Client: What am I starting with, and how does it sit?

Consultant: A 94-residue minibinder against an HPt domain-containing protein from Desulfovibrionales. Every structure and binding effect here is inferred by computation, not observed.

Client: These are the sequences.

Target: MTDPADTRPPINEAWLTRMRSTKPEFLAKLFEVFLEDEPRRITALGDAVCRADLEMVRYLAHSIKGAAATLGMERLCDASRELEHAAKDGQAEALAVQYTQVLGEMEAVFEVMRG

Starting binder: EERVRLLKELLEAVKELLEEALESRDEGPEDADDVELLRRIKETISDFLDGDEEDAPYFDLRYVVTILEFFSDSLPDPEQEPFRKARERLKEFI

Folding the sequences together gives this model.
Amino acid sequence: MTDPADTRPPINEAWLTRMRSTKPEFLAKLFEVFLEDEPRRITALGDAVCRADLEMVRYLAHSIKGAAATLGMERLCDASRELEHAAKDGQAEALAVQYTQVLGEMEAVFEVMRG
Amino acid sequence: EERVRLLKELLEAVKELLEEALESRDEGPEDADDVELLRRIKETISDFLDGDEEDAPYFDLRYVVTILEFFSDSLPDPEQEPFRKARERLKEFI
Repeated sequence: MTDPADTRPPINEAWLTRMRSTKPEFLAKLFEVFLEDEPRRITALGDAVCRADLEMVRYLAHSIKGAAATLGMERLCDASRELEHAAKDGQAEALAVQYTQVLGEMEAVFEVMRG
Repeated sequence: EERVRLLKELLEAVKELLEEALESRDEGPEDADDVELLRRIKETISDFLDGDEEDAPYFDLRYVVTILEFFSDSLPDPEQEPFRKARERLKEFI
């Protein structure tokens, strides 16, 4: 659940700092894949939320959760997990609010990657 | 559906290679980031393998291929070939 007091950065900063200094080409490639793939996935997720397509919401949220977990994006990972759970539990009324949290965290990640 | 079955078989083999690599690696400070990254990708693969047939995480496959490229380059030469083959096979599904 997104918590306003949550002070974690969009991407784990210790990990990010080490990767930038030790494996910059690998990090750049990972970011390239994320920036190429995830805008399309978040758009598809929004469309599924608008349709209340619980199965598709679960599926897309699960996919975003996996990418976030792999790349140290703890806030995005938590938000995606909550949306996935809401879809699995049939909580159609919660989807729009939780999607907004996922979208906000995704955009925060994009800003870090662009900076 | 045949493609998903083949992909899952290939990812199962990749998961086994990762488990072997994780068992053999030193967890000293210099290896901590590699070990953490490998654990994360193994968990991502395990989650996909445990899911329904329609849970095909296309973006995860591109991350998997990218990570395998980096990891296989850092392994001793005899260990590189299985990962290189798996990476090339996975690219056919992208």

Consultant: The binder's helix 3 lays Y63, T66, I67 and F70 over a hydrophobic target patch that includes F26, L30 and V33, while its R62 pairs with target E36 and D37. From helix 2, D33 and D34 form salt bridges with target R18 and K23, and T44 hydrogen-bonds to target T70. The connecting loop reaches target R58 and Y59. Each trial mutates the parent, the best design so far.

Client: What does E53Y do in trial 1?

Consultant: It is predicted to boost binding, and becomes the parent. The loop glutamate has no lasting contact, whereas tyrosine rests on target M56 and Y59 and hydrogen-bonds to the backbone of target E55. That new anchor apparently outweighs losing binder D55's salt bridge to target R58.

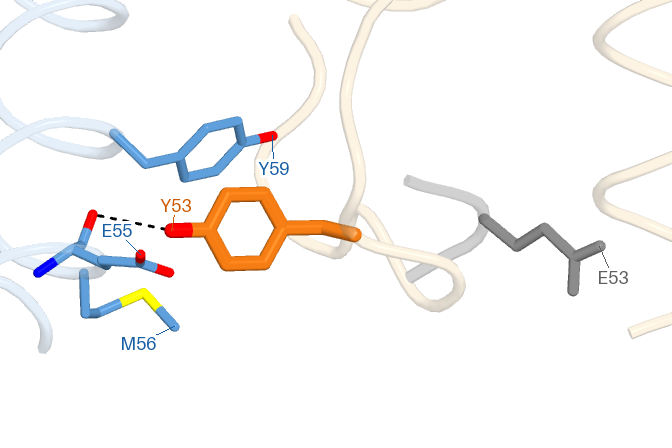
E53Y is overlaid near target E55, M56 and Y59, with the old side chain gray, the new orange and target residues blue. Only one of the repeated predictions is pictured each time, with dashes for its possible hydrogen bonds; the discussion ignores those that don't recur across predictions.

Client: And I67A in trial 2?

Consultant: Predicted binding diminishes. The helix 3 isoleucine lies against target F26, which alanine only grazes. The shorter side chain probably leaves this hydrophobic patch underfilled.

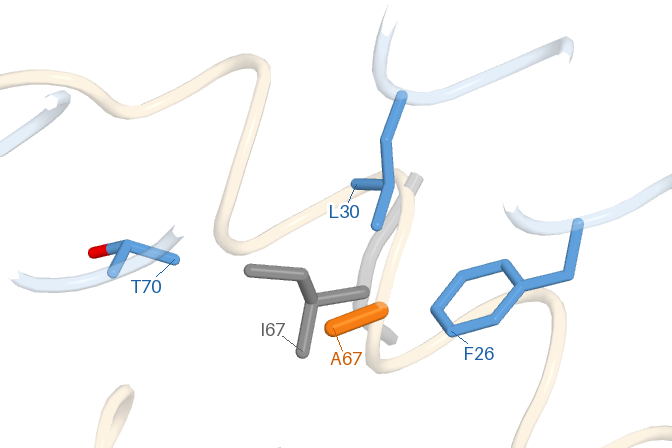
I67A is shown with target F26, L30 and T70.

Client: Trial 3 combines Y53F and F70L.

Consultant: Together they are predicted to diminish binding. The pose shifts, and residue 53, lacking its hydroxyl, gives up its hydrogen bond and earlier packing for target H62. Leucine at 70 keeps target F26 but loses K23. Either mutation could be responsible.

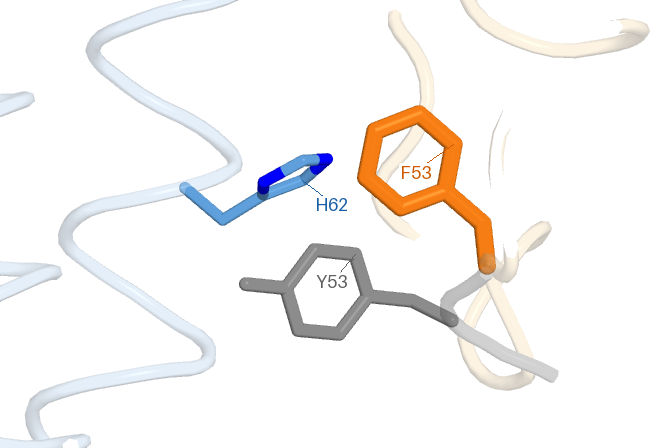
Y53F is overlaid beside target H62.

Client: What about D34E in trial 4?

Consultant: Predicted binding is essentially unchanged, so the parent stays. In this parent the helix 2 aspartate has no persistent target partner, and the longer glutamate finds none either.

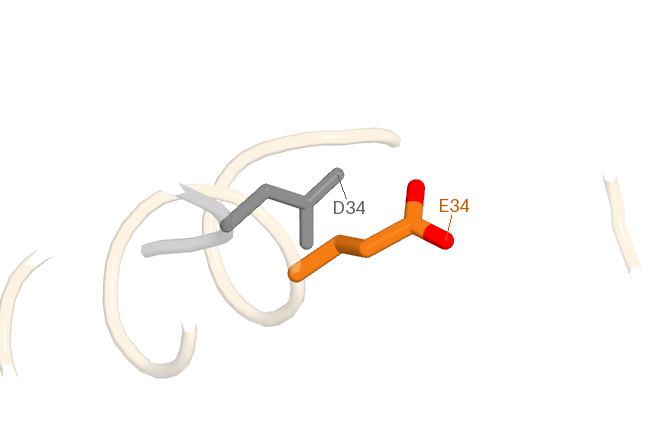
D34E has no target residue close enough to draw.

Client: How does E69I fare in trial 5?

Consultant: It is predicted to diminish binding sharply. The helix 3 glutamate only brushes target K29, yet with isoleucine the binder cannot be placed reliably. Losing a negative charge near that lysine may matter, but so light a contact hardly explains the size.

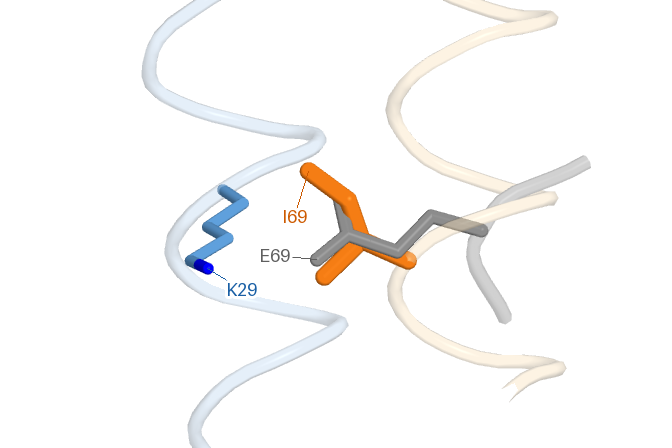
E69I is shown with target K29.

Client: Trial 6 pairs R3L with E16D.

Consultant: The pair is predicted to diminish binding greatly, and the pose becomes uncertain. Neither helix 1 residue holds the target in the parent, so contacts offer no explanation. An effect on the binder's own fold is possible.

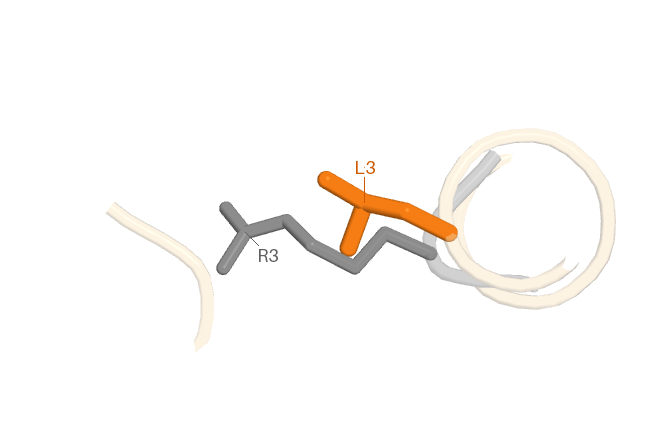
R3L is laid onto the earlier pose, with no target residue near enough to draw.

Client: What happens with R62H in trial 7?

Consultant: Binding is predicted to stay about level, and the parent keeps arginine. Histidine gives up the helix 3 salt bridges to target E36 and D37, but still meets V33, and both touches and hydrogen-bonds to D37. A polar partner seems sufficient here.

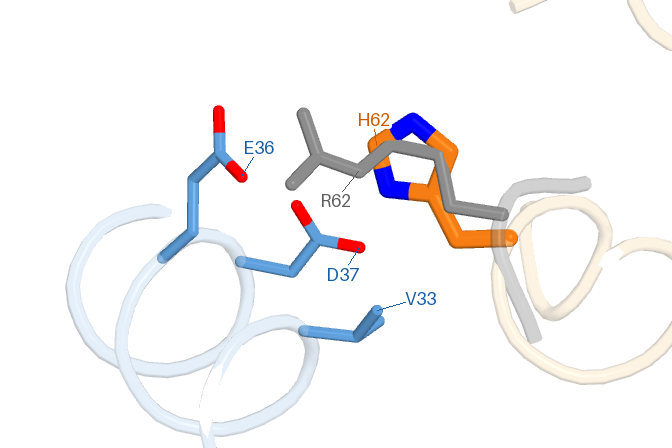
R62H is shown with target V33, E36 and D37.

Client: Trial 8 has D33R and Y53F.

Consultant: The prediction is diminished binding. Arginine at 33 replaces a salt bridge to target R18 with two neighboring positive charges. Phenylalanine at 53 lies on target R58 and Y59 without tyrosine's hydrogen bond. Both are plausible costs, and this trial cannot separate them.

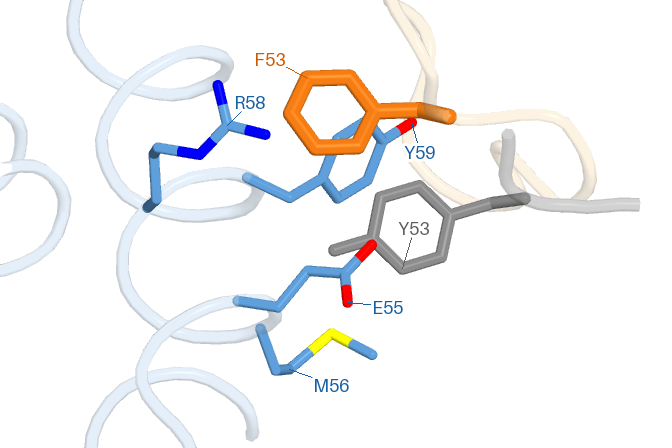
Y53F is shown with target E55, M56, R58 and Y59.

Client: And A56L with Y58S in trial 9?

Consultant: Predicted binding hardly moves, so neither is kept. In the loop, residue 56 goes from grazing target Y59 to bonding with it through the backbone. Residue 58 loses its backbone hydrogen bond to target R41 and its packing on target L60. Gain and loss may cancel.

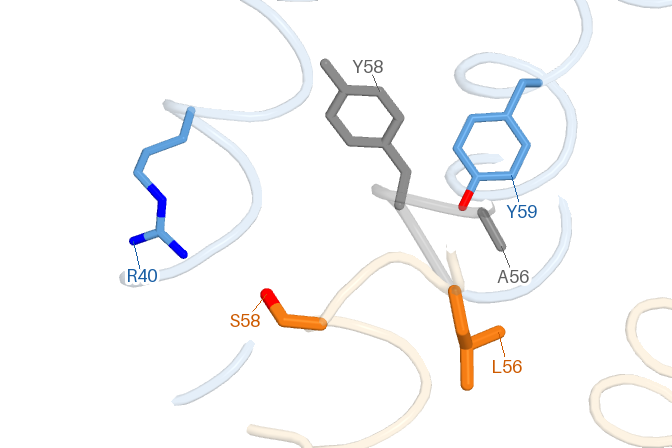
Y58S and A56L are overlaid near target R40 and Y59.

Client: Trial 10 brings R40T and A56M.

Consultant: These are predicted to diminish binding. Arginine on helix 2 leans on target A69, whereas the shorter threonine just skims T70. Methionine at 56 makes no more of target Y59 than alanine does. Lost reach at 40 is a possible cause, though it is not isolated.

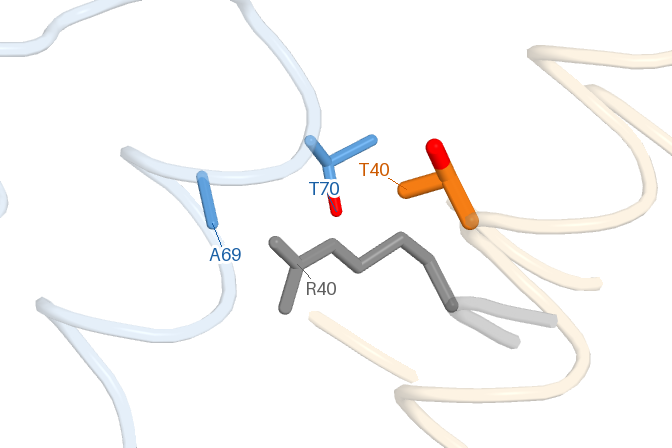
R40T is shown with target A69 and T70.

Client: What does D47H give in trial 11?

Consultant: Diminished binding is the prediction. Both helix 2 side chains touch and hydrogen-bond to target H62, so the local contacts do not explain it. Elsewhere, binder F59 gains packing while binder D60 loses its salt bridge to target R41, which may be the cost.

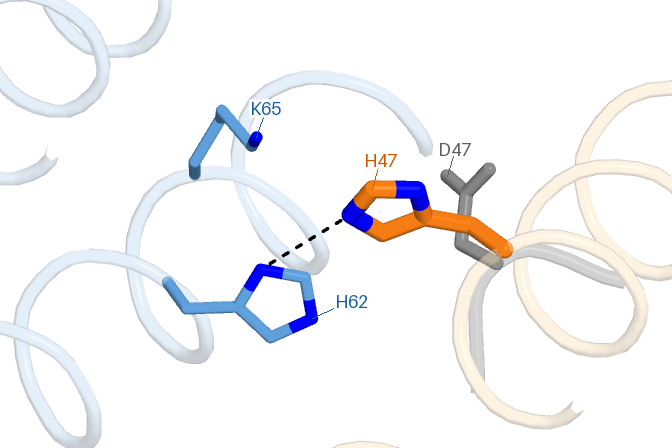
D47H is overlaid near target H62 and K65.

Client: Trial 12 combines D34E and F70H.

Consultant: This combination is predicted to boost binding, and both join the parent alongside Y53. Glutamate at 34 only just reaches target K23, while histidine at 70 keeps phenylalanine's contacts with target K23 and F26. Since D34E alone is neutral, F70H or the pairing is the likelier source. A more polar ring may suit this partly charged spot, but the contacts show no clear cause.

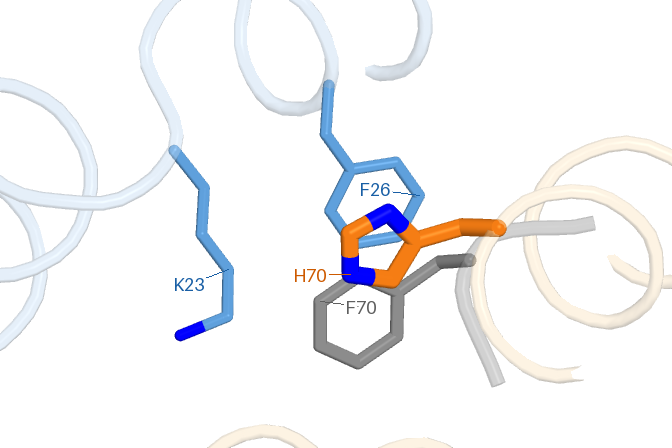
F70H is shown with target K23 and F26.

Client: How about F59G in trial 13?

Consultant: Removing that side chain is predicted to boost binding, so it carries forward. The loop residue's backbone hydrogen bond switches from target Y59 to R41. Binder L37 now meets target W15, and binder R40 bonds to the backbone of target T70. Glycine's flexibility may let the loop and helix 2 settle more closely.

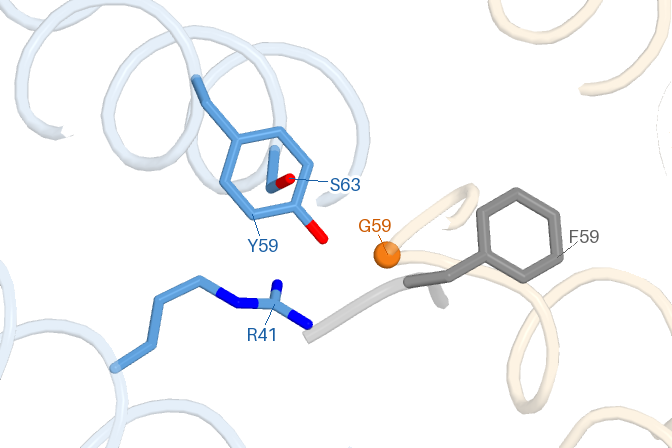
F59G is shown with target R41, Y59 and S63.

Client: What follows from R40M in trial 14?

Consultant: Predicted binding diminishes steeply. Methionine contacts target A69 and T70, but cannot make arginine's hydrogen bond to the T70 backbone. Binder L37 and T44 also come away from target W15 and G66. Together with the threonine variant, this suggests a need for both length and a hydrogen-bond donor.

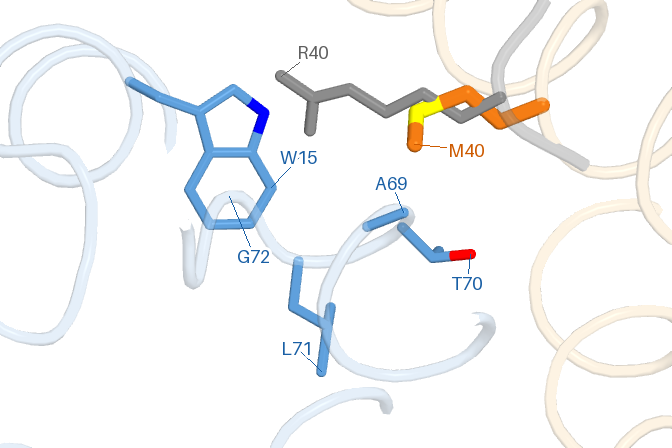
R40M is shown with target W15, A69, T70, L71 and G72.

Client: And V4R in trial 15?

Consultant: It is predicted to diminish binding substantially. Neither side chain at this helix 1 position engages the target, yet binder L37, R40 and T44 all lose contacts. The effect looks indirect, perhaps from arginine disturbing how the binder's helices fit together.

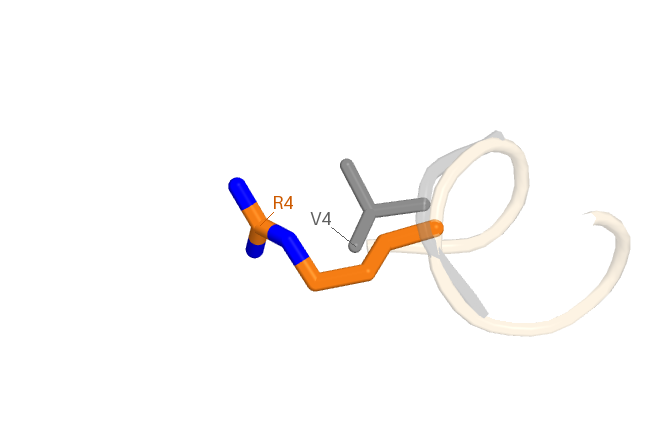
V4R is overlaid, with no target residue close enough to draw.

Client: Trial 16 is T44V.

Consultant: Binding is predicted to diminish by a wide margin. Threonine sits against target G66, while valine only skims G66, A69 and T70, and binder P57 and G59 lose backbone hydrogen bonds. The two side chains are similar in shape, so the hydroxyl may matter, although it has no steady target hydrogen bond in this parent.

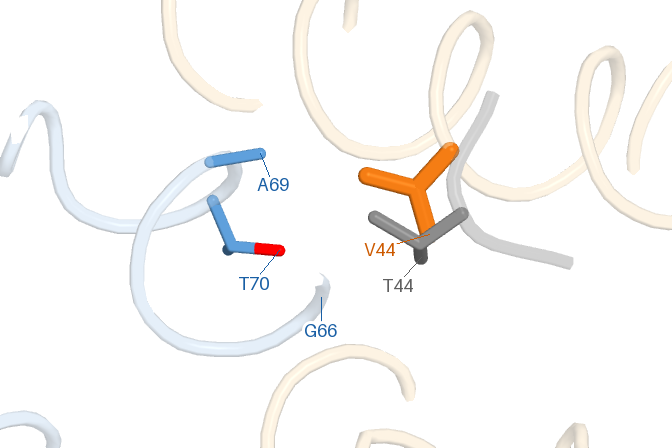
T44V is shown with target G66, A69 and T70.

Client: What about T44V with D55E in trial 17?

Consultant: That pair is predicted to diminish binding, though less than T44V alone. Valine here keeps the contact with target G66, so losing it cannot be the whole explanation. Neither acid at loop position 55 holds the target. Binder D47 gains a salt bridge to target K65, which may soften the loss, while binder T66 leaves target F26.

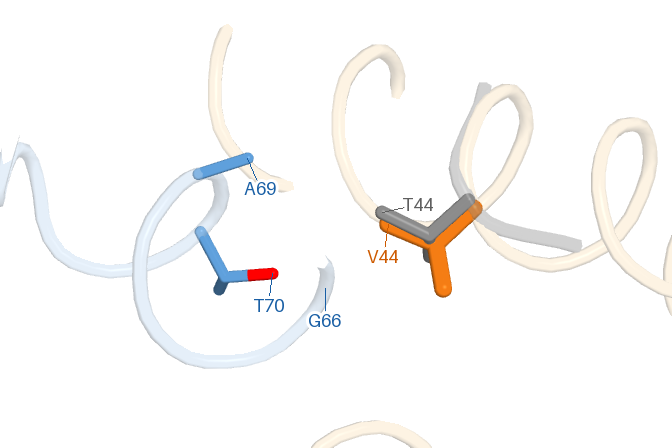
T44V is shown beside target G66, A69 and T70.

Client: Trial 18 pairs D33E and A56D.

Consultant: They are predicted to diminish binding severely. Glutamate at 33 preserves the salt bridge to target R18, but aspartate at 56 loses alanine's packing on target Y59, and binder Y53 loses target R58 and E84. A charge at 56 may unsettle the loop, though neither mutation is tested alone.

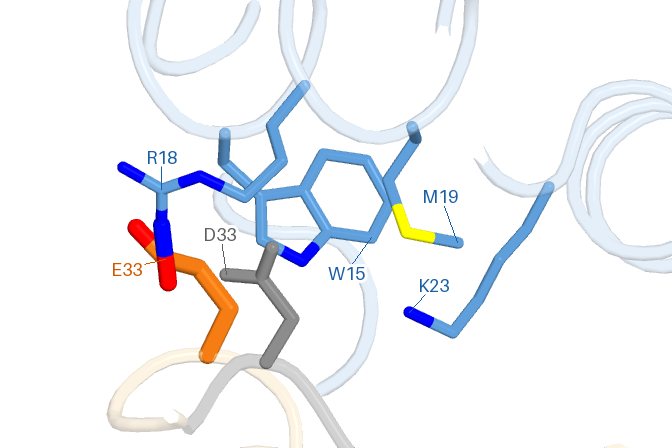
D33E is shown with target W15, R18, M19 and K23.

Client: Which design is best overall?

Consultant: The one from trial 13, carrying D34E, E53Y, F59G and F70H. Its predicted binding is far better than the start's, and its modelled interface is confident.

Final binder: EERVRLLKELLEAVKELLEEALESRDEGPEDADEVELLRRIKETISDFLDGDYEDAPYGDLRYVVTILEHFSDSLPDPEQEPFRKARERLKEFI

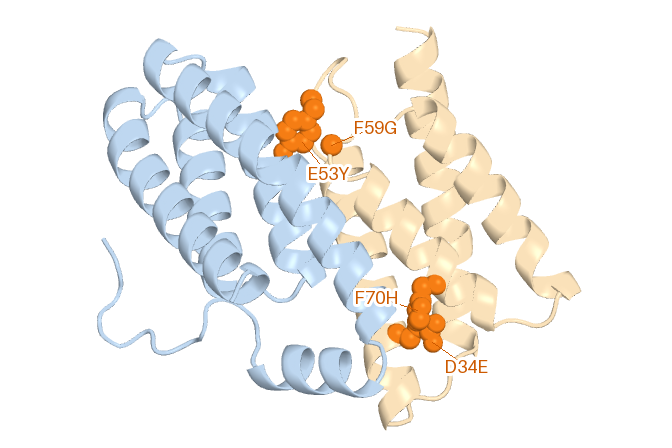
The final complex shows the target in pale blue and the binder in pale orange, with mutated side chains as orange spheres.

Client: What does this target want from a binder?

Consultant: The predictions favor covering its hydrophobic patch with helix 3. Binder Y63 lies on target V33, F34, A67 and L71 and hydrogen-bonds to E38, while T66, a bulky I67 and the ring of H70 gather on target F26. Binder position 62 takes arginine or histidine opposite target D37.

On helix 2, they favor an acid at 33 facing target R18, leucine at 37 against target W15, arginine at 40 reaching the target T70 backbone, and threonine at 44 over target G66. In the loop, they favor tyrosine at 53, which finally rests on target R58, Y59 and H62 and hydrogen-bonds to H62 and E84. Glycine at 59 and aspartate at 60 engage target R41.

They argue against shrinking binder I67 or making the R40M, T44V, D47H and E69I swaps. Less certainly, they disfavor a positive charge at 33, an acid at 56 and removing the hydroxyl at 53. Helix 1 also calls for caution, since mutations there can sharply diminish predicted binding without touching the target.